The target is a Fis family transcriptional regulator from Burkholderiaceae, possibly shown as a single domain. Regulators of this family are bacterial DNA-binding proteins. The binder is an 88-residue minibinder. Structures and binding changes alike came from a computational model; none was measured.

Target sequence: MTASKKRKQTHRGSSPQRHAKGLFLPMVASDADAIILGVRIALESIRRQSSGRSEAVAMAQALLLTTYVTEAGHGALAISELAKAEVSLNRVLVKGAQTGDWSFPGDVMDGLAVIVNEHDRQLREVRLGAILQAMQCVRRLVDKAPDAVAGESICERPEG
Starting binder sequence: MEEELEEVIDEFFEKLSSPEARRRYRGDFPEMSLEEKIAALAESGAISARIALFLFFLLFDDDDDDDDEEKRRKIRRVARIFKALLRR

This is the structural model for those sequences.
Amino acid sequence: MTASKKRKQTHRGSSPQRHAKGLFLPMVASDADAIILGVRIALESIRRQSSGRSEAVAMAQALLLTTYVTEAGHGALAISELAKAEVSLNRVLVKGAQTGDWSFPGDVMDGLAVIVNEHDRQLREVRLGAILQAMQCVRRLVDKAPDAVAGESICERPEG
Amino acid sequence: MEEELEEVIDEFFEKLSSPEARRRYRGDFPEMSLEEKIAALAESGAISARIALFLFFLLFDDDDDDDDEEKRRKIRRVARIFKALLRR
């Protein structure tokens, strides 16, 4: 049994409505599989205590995207649980940056596993348009004009 | 232009970090690597955990597609973020 009805060849020049309606459906399973495989490999390296900066950064990316999708109303985890994970992962990044020790405490690993499972669910069940908007929130923080011009309040929590 | 970014971050630390953070890192902060500076700002609460995660991701993701121009764009964006935070 194969779910490969969607072909890799795209020819979406014919109708903006058809392209826009694709945004109301989740991404195809093979795309979700590709994204989540990288995240789960990084988590496995963490569990085996063979993690470094790159695995911690991969977790940061997954957590940020999951948080923005959840803040947009499409999550199953409480915002407070995601905020706790942000603090915990930040502590790992701080320790790694200061000491070269990128190990993760067991409770942090357990919390990240829950979040990776939610990330997996979001990639498969949340409409593609919402995922793309969350990706734009991540990109917009990176690309943003000075906050004084735009405010940037809808996707960001600037300090202060 | 990494030197320009570090200058803005050093100014941010001096102006916006807590007195406790300034005492803890006082003589050492300018000598720290960029990664260590961001970690110190995050630990002290001068920047939020989410901003710290973004900065770690932006600056230290080893995407092999980055060319020199894209790296300069990333550095300018980070400097802009800190300049905006200084204005608060």
């Amino acid at each position: 049994m194969t779910a490969s009805k969607k072909r890799k060849q795209t020819h979406r020049g014919s109708s903006p409505q058809r392209h826009a309606k694709g945004l109301f459906l989740p991404m195809v399973a093979s795309d979700a599989d590709a994204i989540i495989l990288g995240v789960r490999i990084a988590l496995e390296s963490i569990r085996r205590q063979s993690s470094g900066r790159s695995e911690a950064v991969a977790m940061a990316q997954a957590l940020l995207l999951t948080t923005y999708v959840t803040e947009a109303g499409h999550g199953a985890l409480a915002i407070s649980e995601l905020a706790k994970a942000e603090v915990s992962l930040n502590r790992v990044l701080v320790k790694g940056a200061q000491t070269g020790d990128w190990s993760f405490p067991g409770d942090v690993m357990d919390g990240l596993a829950v979040i990776v499972n939610e990330h997996d669910r979001q990639l498969r069940e949340v409409r593609l348009g919402a995922i793309l908007q969350a990706m734009q929130c991540v990109r917009r923080l990176v690309d943003k004009a000075p906050d004084a011009v735009a405010g940037e309040s809808i996707c960001e929590r600037p300090e202060g | 232009m990494e030197e320009e970014l570090e200058e803005v971050i050093d100014e941010f630390f001096e102006k916006l970090s807590s007195p406790e953070a300034r005492r803890r890192y006082r003589g050492d902060f300018p000598e720290m690597s960029l990664e260590e500076k961001i970690a110190a700002l995050a630990e002290s609460g001068a920047i939020s955990a989410r901003i710290a995660l973004f900065l770690f991701f932006l600056l230290f993701d080893d995407d092999d597609d980055d060319d020199d121009e894209e790296k300069r764009r990333k550095i300018r964006r980070v400097a802009r973020i800190f300049k905006a935070l200084l204005r608060r």

The site was mostly helical. Its middle was greasy, with the target's Val57, Ala60, Leu64, Leu89, Leu93, Val94 and Ala97. Around this lay charged and polar groups: Arg53, Glu71, Glu86, Asn90 and Gln98, plus a loop running from Leu141 to Lys144. In the starting pose, the binder's helix 4 filled the greasy middle with Leu53, Phe54, Phe56 and Phe57, while its Arg50 formed salt bridges with the target's Glu71 and Glu86. On helix 3, the binder's Glu35 paired with the target's Arg53.

### Trial 1: A42G + E43L + A49F

Three swaps were made in the starting design. On helix 3, Ala42 lightly touched the target's Asn90 and Val94, and Glu43 lay against Val94 while hydrogen-bonding to Gln98. On helix 4, Ala49 sat against Val87 and Asn90. All told, the A42G + E43L + A49F variant was predicted to bind the target more weakly, so the start remained the running best. The model gave no reliable placement for the new side chains. Leucine cannot replace glutamate's hydrogen bond and phenylalanine is much bulkier than alanine, so either may have contributed; the trial cannot separate them.

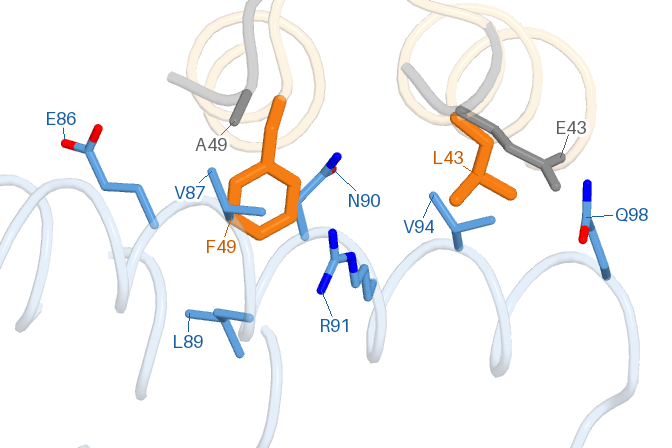
A49F and E43L laid onto the earlier pose, with the old side chains gray, the new ones orange and the target's residues, including Glu86, Val87, Asn90, Val94 and Gln98, blue. Here and below, any dashes link polar atoms that lie close in one sampled model; the text counts only contacts that most of the models share.

### Trial 2: A46I + F56Y

Ala46, in a binder loop, had no steady contact with the target. Phe56, on helix 4, nestled against the target's Leu93 and Ala97. The modelled interaction between the target and the A46I + F56Y variant suffered, and the start was kept. The new contacts could not be read with confidence. Tyrosine's added hydroxyl may have suited this greasy patch poorly, though A46I could also have played a part.

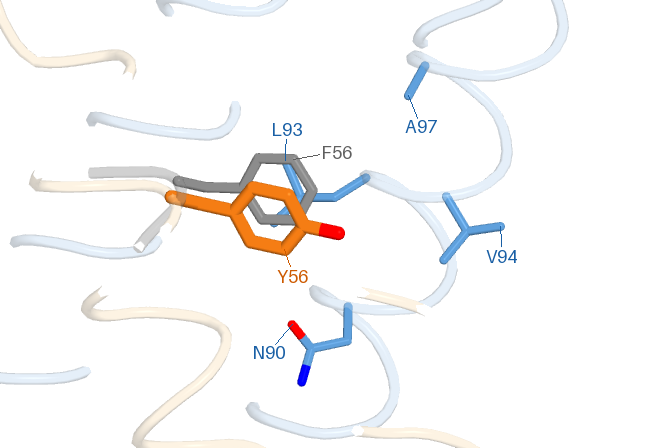
Close-up of F56Y with the target's Asn90, Leu93, Val94 and Ala97.

### Trial 3: M1S + E36Q

Met1, at the binder's loose N-terminus, made no steady contact, and Glu36, on helix 3, only grazed the target's Ala97. Introduced into the running best, M1S + E36Q produced a predicted gain in binding to the target, and the variant became the new running best. Ser1 still touched nothing steadily and Gln36 still only grazed Ala97. The binder shifted, however, and its Ala49 now also met Glu86. Glutamine keeps a polar side chain without the negative charge, which may have helped, but M1S was not tested separately.

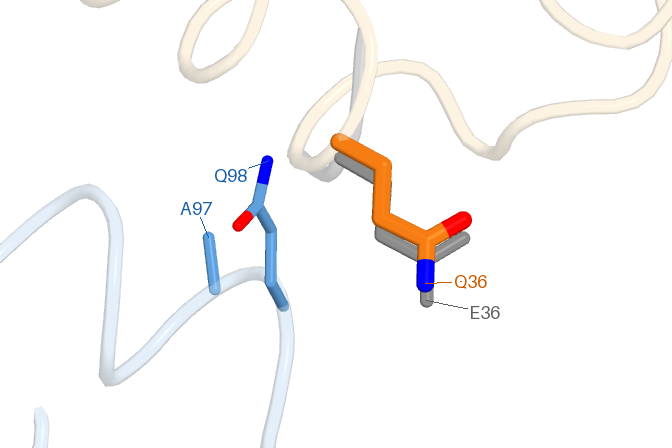
Close-up of E36Q with the target's Ala97 and Gln98.

### Trial 4: E35K + L58I + R88E

Glu35, on helix 3, formed a salt bridge with the target's Arg53 and lay against Ala97. Leu58, on helix 4, contacted Val142, and Arg88, at the C-terminus, had no steady partner. All told, the E35K + L58I + R88E variant was predicted to bind the target much more weakly, and it was dropped. No trustworthy pose emerged. The likeliest contributor was E35K, which would set a positive charge near Arg53 in place of an attractive pair, but the three swaps were not separated.

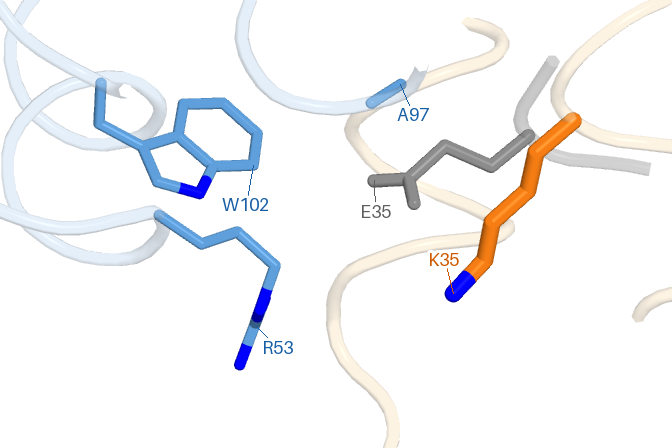
Close-up of E35K with the target's Arg53, Ala97 and Trp102.

### Trial 5: R50Q

This single swap changed Arg50, on helix 4, which lay along the target's Leu64 and Glu86 and formed salt bridges with Glu71 and Glu86. The target's Arg157, a like charge, was also close by. The modelled interaction between the target and the R50Q variant suffered badly, leaving the running best unchanged. The new side chain's contacts were uncertain. Glutamine is polar but uncharged, so the probable cost was the loss of both salt bridges.

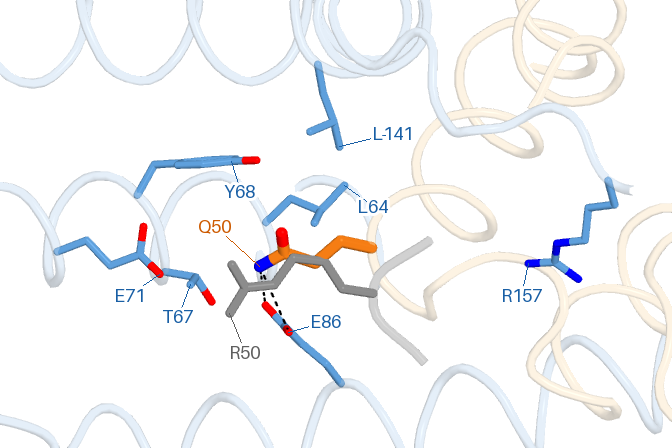
Close-up of R50Q with target residues including Leu64, Tyr68, Glu71, Glu86 and Arg157.

### Trial 6: S48A

Ser48 sat in the loop just before helix 4 and had no steady contact with the target. Introduced into the running best, S48A produced a predicted loss in binding to the target and was not kept. The pose was too uncertain to show what Ala48 did. The swap removed a hydroxyl, which may have mattered, but the earlier contacts did not explain why.

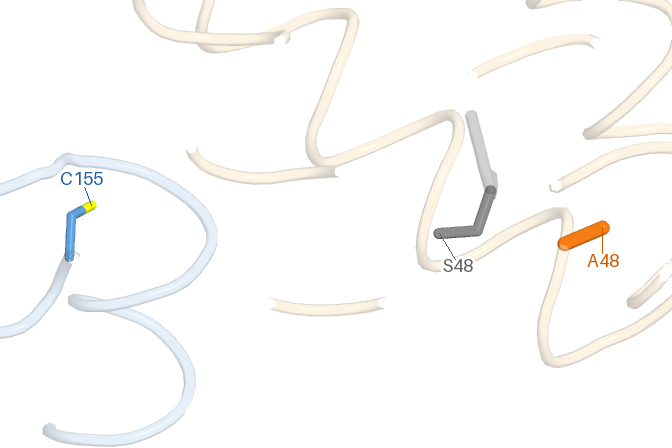
Close-up of S48A with the target's Cys155.

### Trial 7: F56M + L58I

Phe56 was changed again, from its place against the target's Leu93 and Ala97, together with Leu58, which rested on Val142. All told, the F56M + L58I variant was predicted to bind the target much more weakly, and the running best stood. Neither new side chain could be placed dependably. Methionine is greasy but lacks phenylalanine's flat ring, which may have left the patch less well filled; the share due to L58I was unknown.

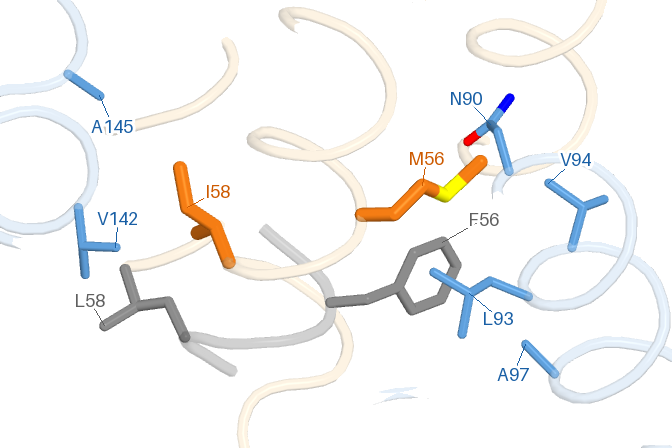
Close-up of F56M and L58I with the target's Asn90, Leu93, Val94, Ala97, Val142 and Ala145.

### Trial 8: Q36Y + E43F + I51Q

On helix 3, Gln36 grazed the target's Ala97 and Glu43 lay against Val94. Ile51, on helix 4, had no steady contact. The modelled interaction between the target and the Q36Y + E43F + I51Q variant suffered severely, so it was set aside. The predicted pose was not dependable. Two bulky rings replaced smaller polar side chains on helix 3, a plausible source of trouble, but no one swap could be blamed.

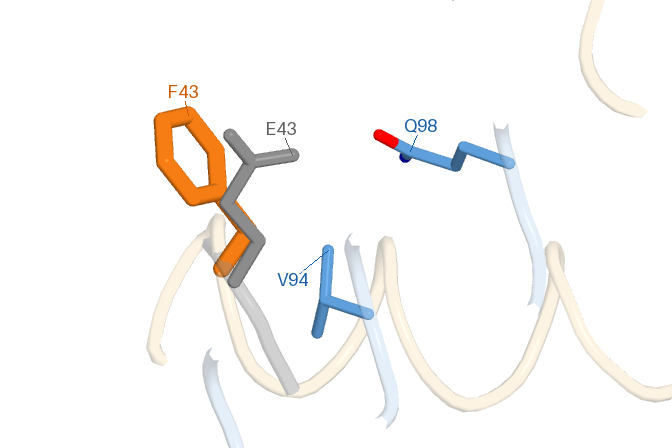
E43F laid onto the earlier pose, with the target's Val94 and Gln98.

### Trial 9: D64E

Asp64 belonged to the binder's acidic loop, a run of eight aspartates, and did not touch the target steadily. Introduced into the running best, D64E produced no net change in predicted binding to the target, and the running best was retained. Glu64 also stayed clear of the target. Elsewhere, the binder's Ala84 gained a contact with Pro146 while Ala49 lost Glu86. The swap kept the negative charge and added little length, in keeping with the flat result.

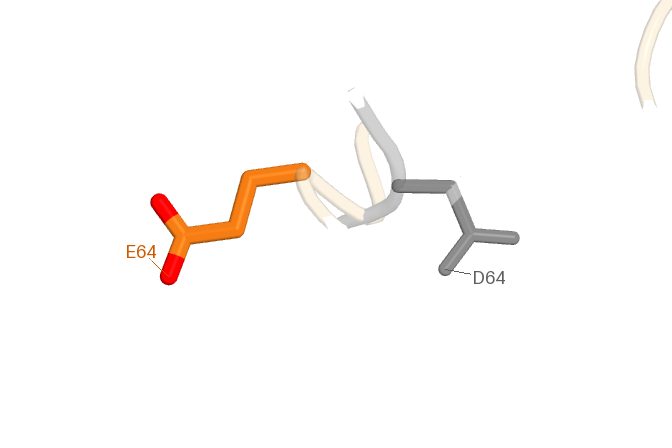
Close-up of D64E, with the old binder laid onto the new pose and no target residue close enough to be drawn.

### Trial 10: L85I

Leu85, on helix 5, had no steady contact with the target. All told, the L85I variant was predicted to bind the target more weakly, and it was not adopted. The model could not fix Ile85's position with confidence. Leucine and isoleucine are equally greasy and differ mainly in shape, so the contacts offered no clear explanation.

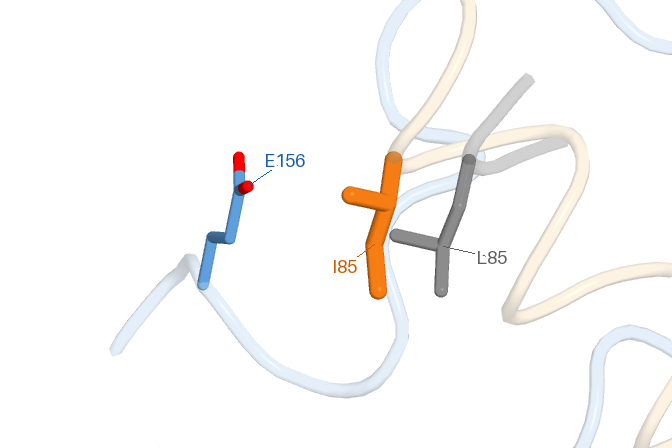
Close-up of L85I with the target's Glu156.

### Trial 11: D61R

Asp61 opened the acidic loop and had no steady contact with the target. The modelled interaction between the target and the D61R variant benefited, and this variant became the running best. Arg61 made only a light contact with the target's Val57. That seemed little to account for the gain; breaking up a run of like negative charges within the binder may have helped.

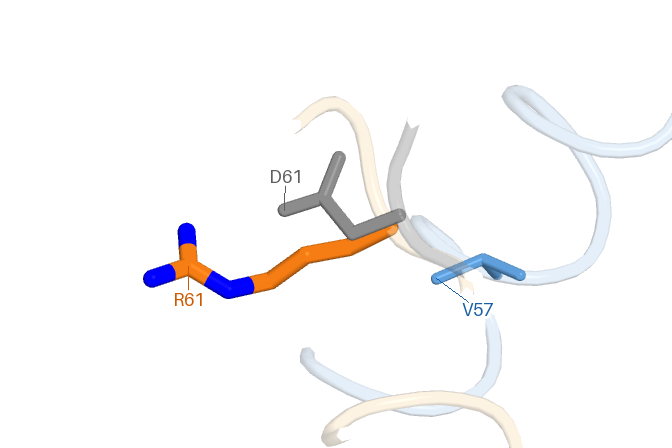
Close-up of D61R with the target's Val57.

### Trial 12: S48T

Ser48 was revisited, still without a steady contact to the target. Introduced into the running best, S48T produced no net change in predicted binding to the target, and serine was kept. Thr48 made no steady contact either. Threonine retains the hydroxyl that alanine lacks, which may be why this swap was tolerated.

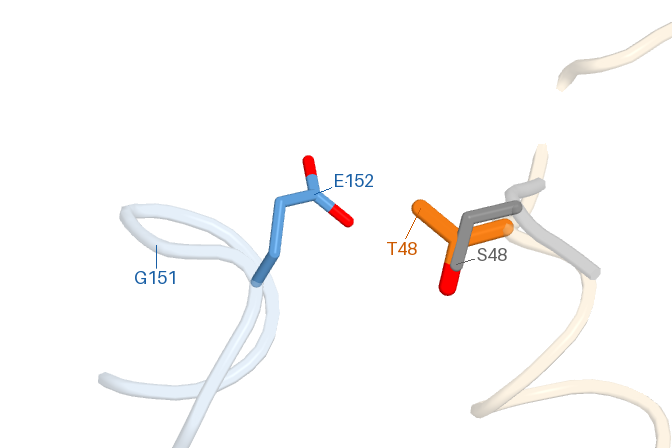
Close-up of S48T with the target's Gly151 and Glu152.

### Trial 13: F54I + R76E + L85R

Phe54, on helix 4, lay against the target's Leu64, Val138 and Leu141. On helix 5, Arg76 had no steady contact, while Leu85 now rested on Val149. All told, the F54I + R76E + L85R variant was predicted to bind the target far more strongly and became the running best.

Ile54 kept all three of Phe54's contacts, Glu76 touched nothing steadily, and Arg85's side chain hydrogen-bonded to the backbone of Leu141. As the binder shifted, Ser48 gained a hydrogen bond to Asp143, Arg50 met Tyr68 and Ile51 met Leu141. Arg77 lost its contact with Val142 and its salt bridge with Asp143. The new polar contacts may have outweighed those losses, but the gain belonged to the three swaps together.

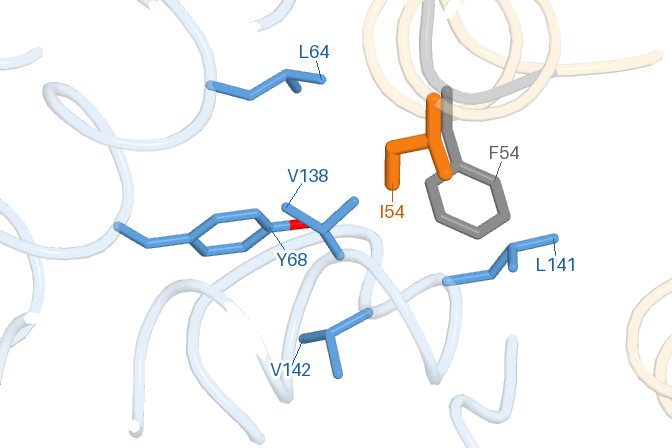
Close-up of F54I with the target's Leu64, Tyr68, Val138, Leu141 and Val142.

### Trial 14: F56L

This time Phe56, still against the target's Leu93 and Ala97, was changed alone. The modelled interaction between the target and the F56L variant suffered, and phenylalanine stayed. Leu56 touched Asn90 and Leu93 but no longer Ala97. The binder shifted: Gln36 reached Gln98, Ala49's backbone hydrogen-bonded to Asn90 and Arg50 met Leu64. In exchange, Tyr25 lost its hydrogen bond to Gln98, Glu35 its salt bridge with Arg53 and Ala39 its contact with Val94. Leucine's smaller, ringless side chain probably filled the patch less well.

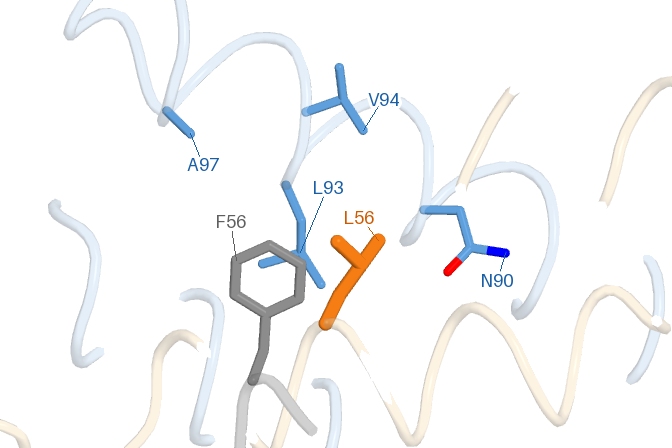
Close-up of F56L with the target's Asn90, Leu93, Val94 and Ala97.

### Trial 15: Q36V

Gln36, on helix 3, grazed the target's Ala97. Introduced into the running best, Q36V produced a predicted loss in binding to the target and was not carried forward. Val36 grazed Ala97 just as glutamine had, so the contact itself did not explain the result. The loss of a polar side chain was a possible cause.

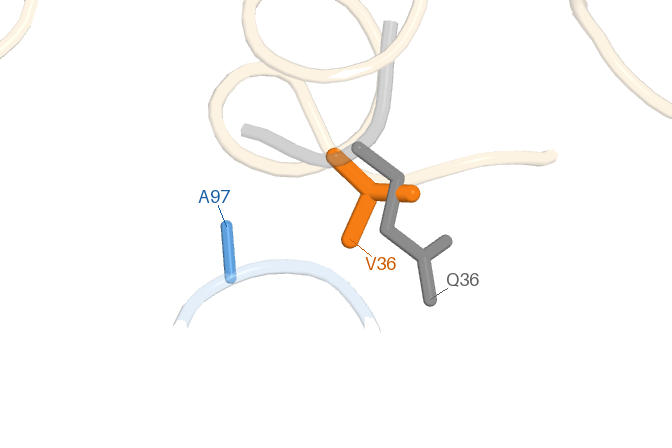
Close-up of Q36V with the target's Ala97.

### Trial 16: F12E

Phe12, on helix 1, had no steady contact with the target. All told, the F12E variant was predicted to bind the target much more weakly, and it was rejected. Glu12 did not touch the target either. Gln36's side chain gained a hydrogen bond to the backbone of Ala97, and Phe60 gained a contact with Arg53, yet neither offset the loss. Phe12 may have helped hold the binder's own helices together, a role ill suited to a charged side chain.

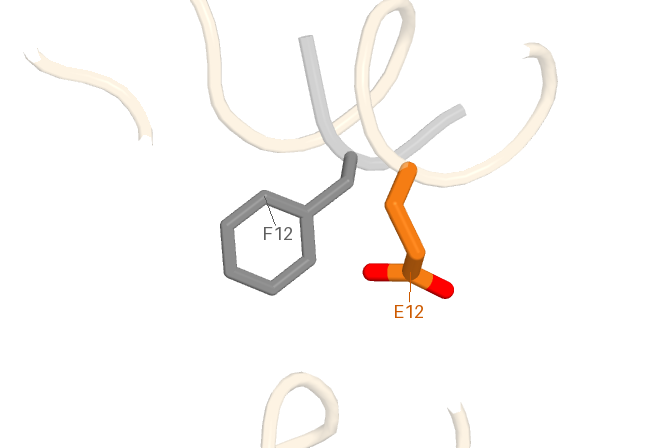
Close-up of F12E, with no target residue close enough to be drawn.

### Trial 17: R50N

Arg50 now lay against the target's Tyr68 and Glu86 and held salt bridges with Glu71 and Glu86. The modelled interaction between the target and the R50N variant suffered heavily, so arginine was kept. Asn50 had no reliably predicted contacts. Asparagine is shorter and uncharged, so it could not replace the salt bridges, much as with R50Q.

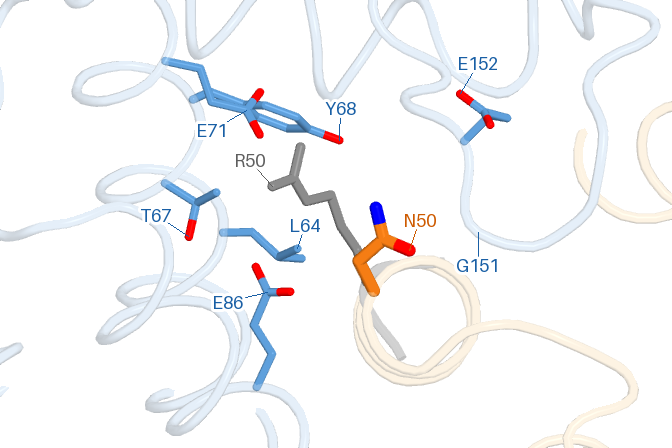
Close-up of R50N with target residues including Leu64, Tyr68, Glu71 and Glu86.

### The best design and what the target favored

The best design overall was the trial 13 variant, which carried M1S + E36Q, D61R and F54I + R76E + L85R. Its predicted binding was far stronger than the start's.

Final binder sequence: SEEELEEVIDEFFEKLSSPEARRRYRGDFPEMSLEQKIAALAESGAISARIALILFFLLFRDDDDDDDEEKRRKIERVARIFKARLRR

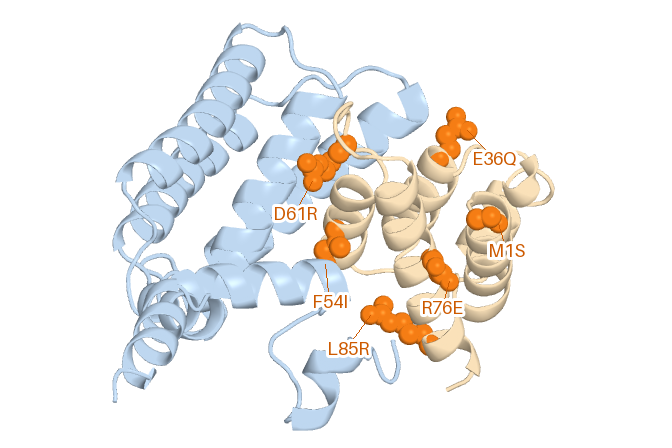
The whole final complex, with the target pale blue, the binder pale orange and the side chains that differ from the start shown as orange spheres.

The predictions favored a long, positively charged side chain at position 50, facing the target's Glu71 and Glu86; both uncharged replacements cost a great deal. At position 56 they favored phenylalanine against Leu93 and Ala97. Leucine alone was worse, and tyrosine and methionine also failed, though each came with another swap. Position 54 accepted isoleucine beside Leu64, Val138 and Leu141, within a successful trio.

On helix 3, a negative charge at position 35 suited the target's Arg53, and glutamate at 43 suited Val94 and Gln98, though changes at both were tested only in combinations. Glutamine was favored over valine at 36. In the loop before helix 4, serine and threonine did equally well at 48, while alanine did worse. Arginine at 61 was favored over aspartate, and arginine at 85 came with the largest gain, though not on its own.

The predictions warned against removing the charge at 50, shrinking Phe56 and putting a charge at position 12, even though Phe12 never steadily touched the target. Bulky side chains at 43 and 49 also looked risky, with the doubt that they were never tried alone.